The target is D-inositol 3-phosphate glycosyltransferase from Agromyces.

Target sequence: MSVRAIQDRETWKGRLSEQEEDVLAELPSAFILGASRFVRYKKLEEAIRVGEAARMPVVIAGAGPDGQYLRQAAASGSVKVRFIDAPSDAMLYALYEHADVFVFAAVEDFGIMPVEAMAAGTPVIVNSIGGAREPVERIGGGAVLRGSTDNDIRRALKEALSADRDSMRVGAQAFDAEEFDSSILRWKEESIA

Starting nanobody, numbered sequentially along the chain: DVQLVESGGGSVQAGGSLRLSCAASGRLSINSIMAWFRQAPGKEREFVVAIRMILEKTSYADSVKGRFTISVDNAKDTVYLQMNSLKPEDTAVYYCAAKKYSPRVKEPYKYWGLGTQVTVSS

Predicted structure:
């Protein structure tokens, strides 16, 4: 995970293909983003659910065996969903930057992608269970999804959308691999004093 | 499609109060902005107040600040405009408008009500 790479916008924008730029130009001006491998435990359908509660279009980016399941969930829903298959790193970074909110409902030990989205200045909604919650709460760049009702989701959206985008970009720098190692060393030094 | 329906207009003496409502129907995004504009006879339409619905953040024109208060009922997709200390120069047709919020692109107000008349007599 490299917060510096995501924040070096000139470099990754230069890696976008003409086709990728055309897709970006076609995206809605406001949308919910879900992105990961398309596997059941990533719970990407929760991004569609958030879009439905918000009455906002959704972009789903990634690839994997659950692709048809997700497309069927999108087709039976009430909002437009755009799928972007197997995005490049540059395309993923552009999607983070263009999105209003990034939804990452996976239960994992650490939330790498939520930190990447916050590094791009995009607030996140994460599962209340799992490791993605900690960086979100520490950075202050998002909200935790605490229930499944429309009101629960709208409450999470209100909290996430209230976050300061400049503050979250700065706060995400503490989770860069180099900065993380420095923090561990500082802790050991303080313990010796 | 979104439809906007205003109500609550009428006539009042200077110094009086009126409360306008605007109900949105259809599929208005909760991350939308709703606003009031007004147009007096022979004048251009002017901004009065806007609210970002989900955050309830407001922006008022200087001419109404302190006298007008906007509020929202997000469960009903309805905004209210409490107009106090009304002056003859507040006489106008008041229009409800709505647009999408985008941090990247300045969106135009795409949805407009038919307007409601407010008349303030001396």
């Amino acid at each position: 995970m490299s917060v510096r790479a995501i924040q070096d916008r000139e470099t990754w924008k230069g890696r976008l293909s003409e086709q990728e730029e055309d897709v970006l130009a076609e995206l809605p001006s406001a949308f919910i983003l879900g992105a990961s491998r398309f596997v059941r435990y990533k719970k990407l359908e929760e991004a569609i659910r958030v879009g439905e509660a918000a009455r906002m279009p959704v972009v789903i980016a990634g690839a994997g065996p659950d692709g048809q399941y997700l497309r069927q969930a999108a087709a039976s829903g009430s909002v437009k969903v755009r799928f972007i298959d197997a995005p490049s790193d540059a395309m993923l970074y552009a999607l983070y930057e263009h999105a209003d909110v990034f939804v990452f409902a996976a239960v994992e030990d650490f939330g790498i992608m939520p930190v990447e989205a916050m590094a791009a200045g995009t607030p996140v909604i994460v599962n209340s269970i799992g490791g993605a919650r900690e960086p979100v709460e520490r950075i202050g760049g998002g909200a935790v999804l605490r229930g499944s009702t429309d009101n629960d989701i709208r409450r999470a959206l209100k909290e996430a959308l209230s976050a300061d985008r400049d503050s979250m970009r700065v706060g995400a720098q503490a989770f860069d691999a180099e900065e993380f190692d420095s923090s561990i060393l500082r802790w050991k030094e303080e313990s010796i004093a | 499609d979104v439809q906007l329906v205003e109500s609550g207009g009428g006539s009042v003496q200077a110094g009086g109060s009126l409360r306008l409502s605007c109900a949105a129907s259809g599929r208005l995004s909760i991350n939308s902005i709703m606003a009031w504009f007004r147009q007096a006879p022979g004048k251009e339409r002017e901004f009065v107040v806007a609210i970002r619905m989900i955050l309830e953040k407001t922006s008022y024109a200087d001419s109404v600040k302190g006298r007008f208060t906007i509020s929202v009922d997000n469960a009903k997709d309805t905004v209210y405009l409490q107009m106090n200390s009304l002056k003859p120069e507040d006489t106008a047709v008041y229009y409800c408008a709505a647009k999408k919020y985008s941090p990247r692109v300045k969106e135009p107000y795409k949805y407009w009500g038919l307007g409601t008349q407010v008349t303030v007599s001396s």

Every structure and effect described here is a prediction, and none rests on a binding measurement.

The first design combines R27S and I30E in the nanobody's CDR1, and the predicted effect is strongly negative. At the start, R27 hydrogen bonds to the backbone of target S78, while I30 lies against target A54 and R154 and forms a backbone hydrogen bond with A54. The variant cannot be placed reliably on the target. Serine may be too short, or glutamate too polar for the spot beside A54. The starting nanobody remains the current lead.

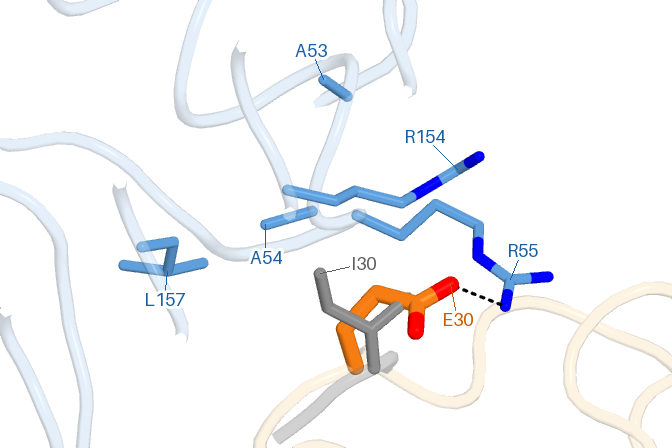
I30E is shown near target A54, R55 and R154, with the old side chain gray, the new one orange and target residues blue. The close-ups each come from a single predicted structure, whose polar contacts are dashed; the discussion ignores those that don't recur across predictions.

Pairing S29W in CDR1 with R52Y in CDR2 is predicted to be very damaging. Both original residues only graze the target, S29 at A54, R55 and M56, and R52 at L161. No dependable complex emerges with the two aromatic rings. Light contact need not mean spare room, although either swap could be responsible.

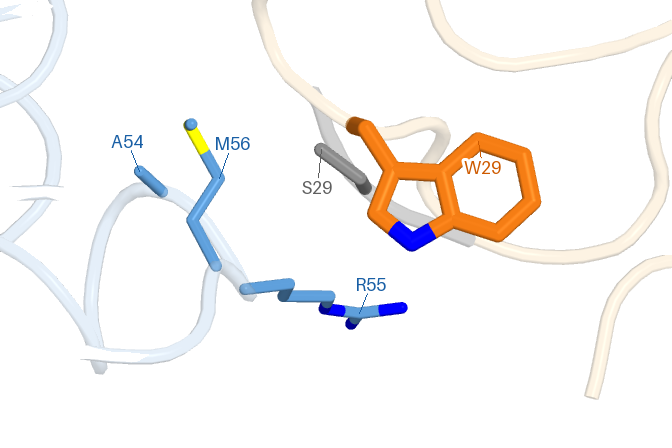
S29W is shown with target A54, R55 and M56.

With S29P and I54L, the predicted effect is positive. P29 brushes the same target residues as serine did. In CDR2, I54 rested on target K158 and L161, whereas L54 rests on L157 and K158, and nanobody N31 gains contact with target M56. Proline may steady CDR1, or leucine may suit the hydrophobic helix surface, but their contributions cannot be separated. This design becomes the current lead.

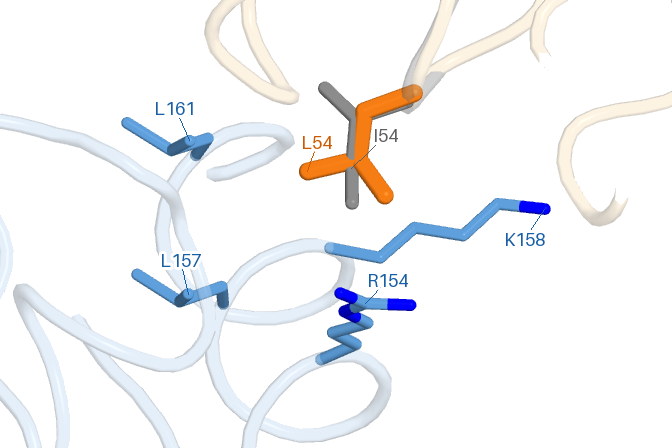
I54L is shown beside target R154, L157, K158 and L161.

I30Y together with L55G is predicted to be highly damaging. In the current lead, I30 fits against target A54 and R154, and L55 in CDR2 covers target K158 and L161. The variant's position is uncertain, but tyrosine plausibly crowds the first site while glycine strips hydrophobic contact from the second.

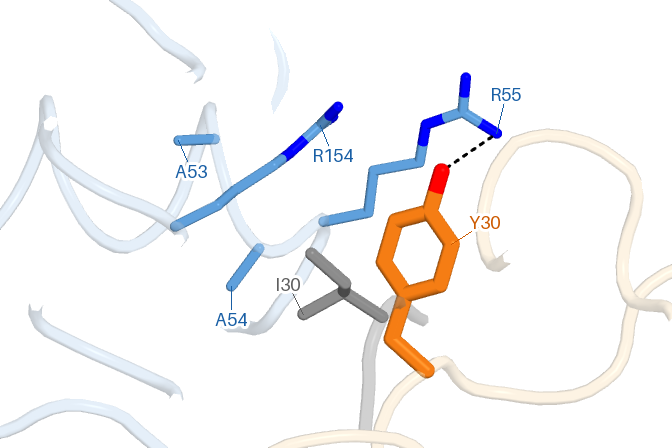
I30Y is shown among target A53, A54, R55 and R154.

The next design carries N31L and R104T, with a large negative predicted effect. N31 had leaned on target M56, and R104 in CDR3 had lain against target H98 while hydrogen bonding to the backbones of target S29 and H98. No convincing binding arrangement is found. Threonine lacks arginine's reach, which offers one explanation, though leucine at 31 may also contribute.

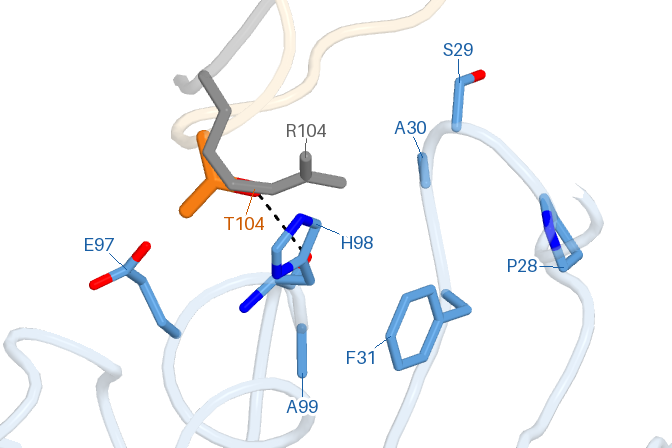
R104T is shown with target P28, S29, E97 and H98.

For L55P with R104H, the predicted effect is again sharply negative. The swaps replace the leucine on target K158 and L161 and the arginine at target S29 and H98, and the variant has no trustworthy placement. Proline could distort CDR2, while histidine is shorter than arginine and mostly uncharged.

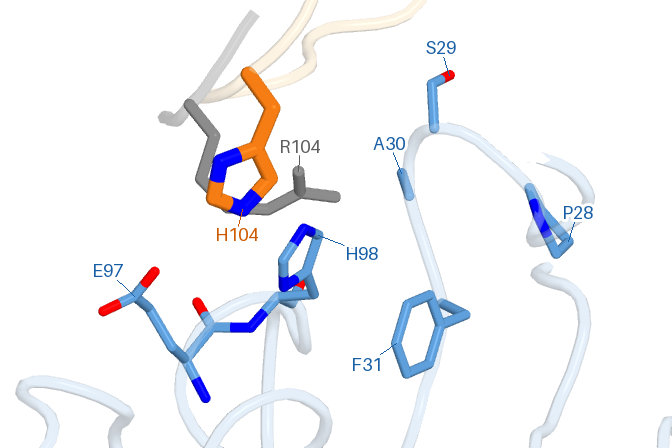
R104H is shown near target S29, F31, E97 and H98.

Changing CDR2 with L54E and L55I is predicted to be very damaging. The two leucines had covered target L157, K158 and L161, and the new contacts cannot be read with confidence. Glutamate might seem a good partner for K158, but much of a lysine side chain is hydrocarbon, and this patch probably favors nonpolar neighbors. Isoleucine's different branching may matter too.

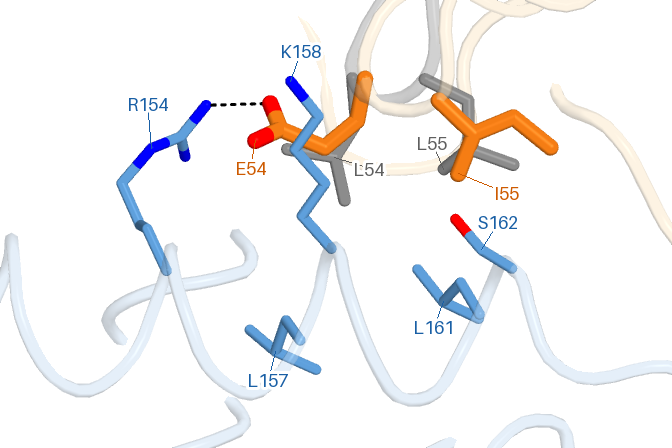
L54E and L55I are shown against target L157, K158, L161 and S162.

I30V and N31D, both in CDR1, are together predicted to be advantageous. The smaller V30 keeps the backbone hydrogen bond to target A54 and the contacts with A54 and R154. Residue 31 shifts from target M56 to L161, and nanobody V105 now meets target S29. D31 also sits near the like-charged target D100, normally a liability, so the contacts explain the gain only partly. Both swaps enter the current lead.

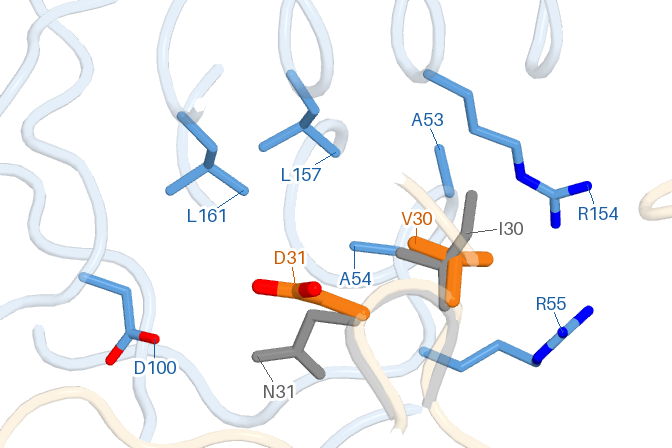
I30V and N31D are shown with target A54, D100, R154 and L161.

On its own, L28N in CDR1 has a strongly negative predicted effect. Leucine and asparagine both make a backbone hydrogen bond to target R55, so the contacts do not account for it. Perhaps the hydrophobic side chain supports the loop's shape. L28 stays.

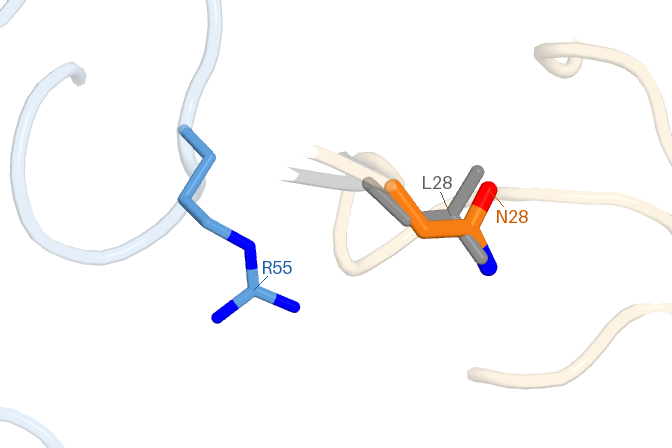
L28N is shown beside target R55.

The CDR3 pair P103D and R104F is predicted to be severely damaging. P103 touched target D100 and R165, while D103 keeps the R165 contact and adds a salt bridge to it. F104 lies against target H98, as arginine does in the current lead, but nanobody V105 loses target S29. The new salt bridge is not enough, possibly because the loop misses arginine's hydrogen-bond donors or dislikes an acid near target D100.

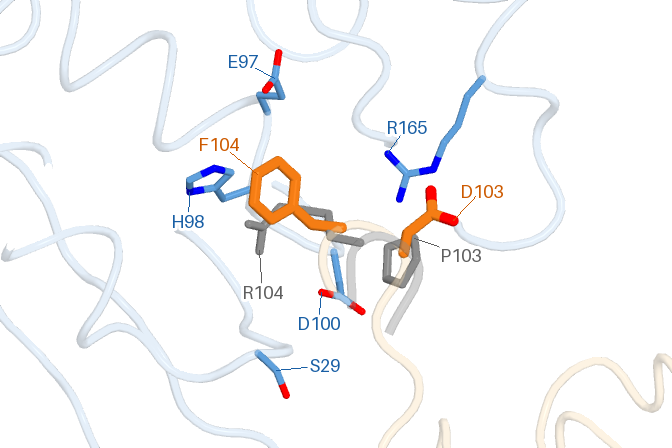
P103D and R104F are shown with target S29, H98, D100 and R165.

Introducing R27Y and R52Y gives a large negative predicted effect. In the current lead, R27 lies along target R55 and R52 just reaches target L161, but the variant yields no credible complex. Both designs containing R52Y fare badly, which casts suspicion on that swap without isolating it.

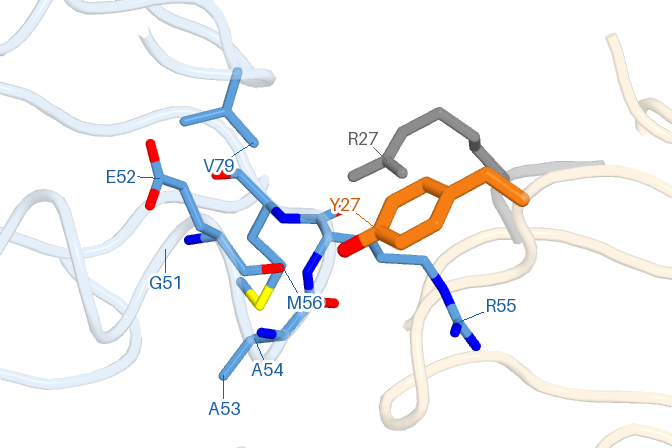
R27Y is laid onto the earlier design's pose, near target A54, R55, M56 and V79.

The single CDR3 swap Y101T is predicted to be advantageous. Tyrosine and threonine alike only skim target A30 and D100, and nanobody V105 loses its contact with target S29. The contacts offer no explanation, though a smaller side chain may let the loop settle more easily. T101 joins the current lead.

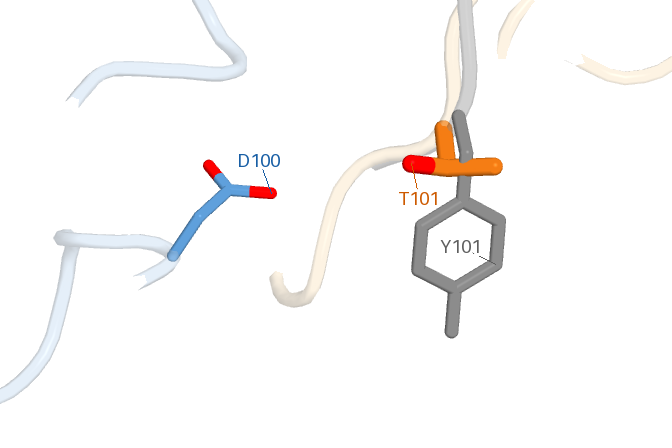
Y101T is shown next to target D100.

When L54I is combined with L55Y, the predicted effect is heavily negative. The leucines' contacts with target L157, K158 and L161 give way to an unresolved binding arrangement. The starting nanobody accommodated isoleucine at 54, so the bulky tyrosine is the likelier cause.

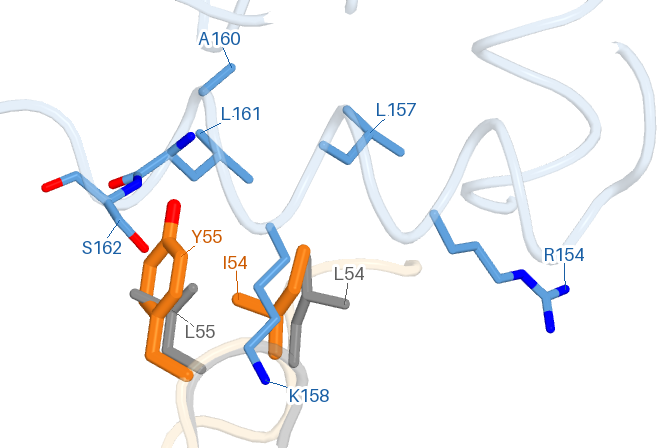
L54I and L55Y are laid onto the earlier design's pose, beside target L157, K158, L161 and S162.

L54I with P103R is predicted to be advantageous. I54 adds target L161 to leucine's contacts with L157 and K158, and nanobody L55 extends to target S162. Where P103 touched target D100, R103 hydrogen bonds to the backbones of target E97 and A99 and lies against R165 despite their like charges. Nanobody R104 regains its hydrogen bond to the backbone of target H98, and D31 is no longer close to target D100. The new bonds plausibly outweigh the repulsion from R165, although neither swap can take sole credit. This design becomes the current lead.

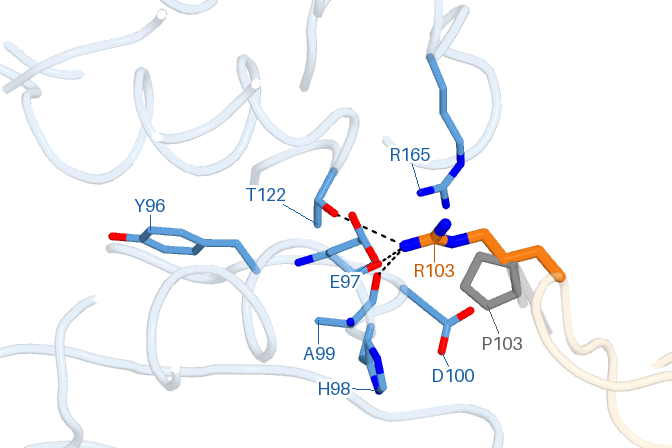
P103R is shown with target E97, A99, D100 and R165.

Adding D31Y and S102T is predicted to be very damaging. D31 had rested on target L161, and S102 in CDR3 had nestled against target S29, hydrogen bonding to its backbone. The variant cannot be positioned with any certainty. Both swaps add bulk where space may be tight, and neither is kept.

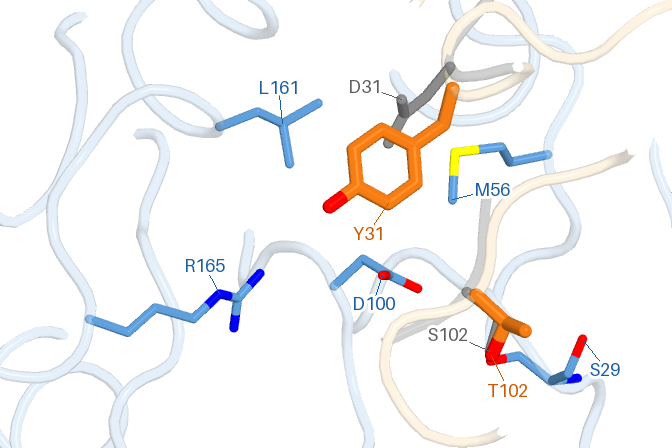
D31Y and S102T are shown near target S29, M56, D100 and L161.

The best design overall is therefore the current lead, carrying S29P, I30V, N31D, Y101T and P103R, with position 54 back to isoleucine. Its interface is modelled with confidence, and it is predicted to be far better than the start.

Final nanobody: DVQLVESGGGSVQAGGSLRLSCAASGRLPVDSIMAWFRQAPGKEREFVVAIRMILEKTSYADSVKGRFTISVDNAKDTVYLQMNSLKPEDTAVYYCAAKKTSRRVKEPYKYWGLGTQVTVSS

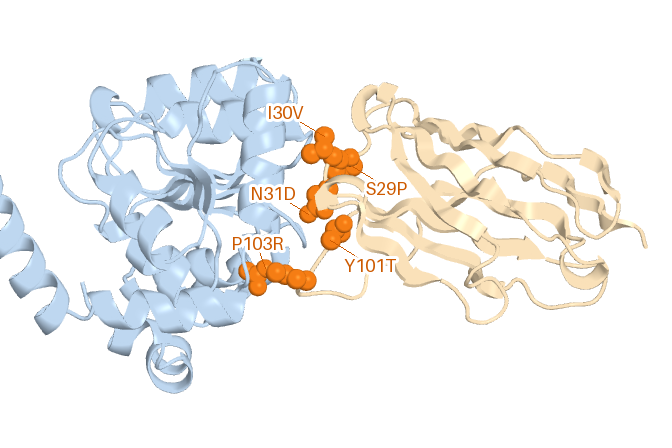
The final complex is shown with the target pale blue, the nanobody pale orange and side chains that differ from the start as orange spheres.

The predictions favor a binder that holds three patches of this target. Around target A54, R55 and S78, they favor a compact hydrophobic residue at nanobody position 30, leucine at 28 and arginine at 27, along with the salt bridge from framework D77 to target R55. The target helix bearing L157, K158 and L161 suits isoleucine or leucine at 54 and leucine at 55, with the small D31 alongside. The target surface around S29 and E97 to A99 offers backbone hydrogen bonds, which suit long arginines at 103 and 104 and a small serine at 102, while nanobody K100 and E107 also hydrogen bond to target S29. Threonine is preferred to tyrosine at 101.

The predictions disfavor asparagine at 28 and, less certainly because those swaps came in pairs, aromatic bulk in CDR1 or CDR2, acids at 30, 54 or 103, and replacement of L55 or R104.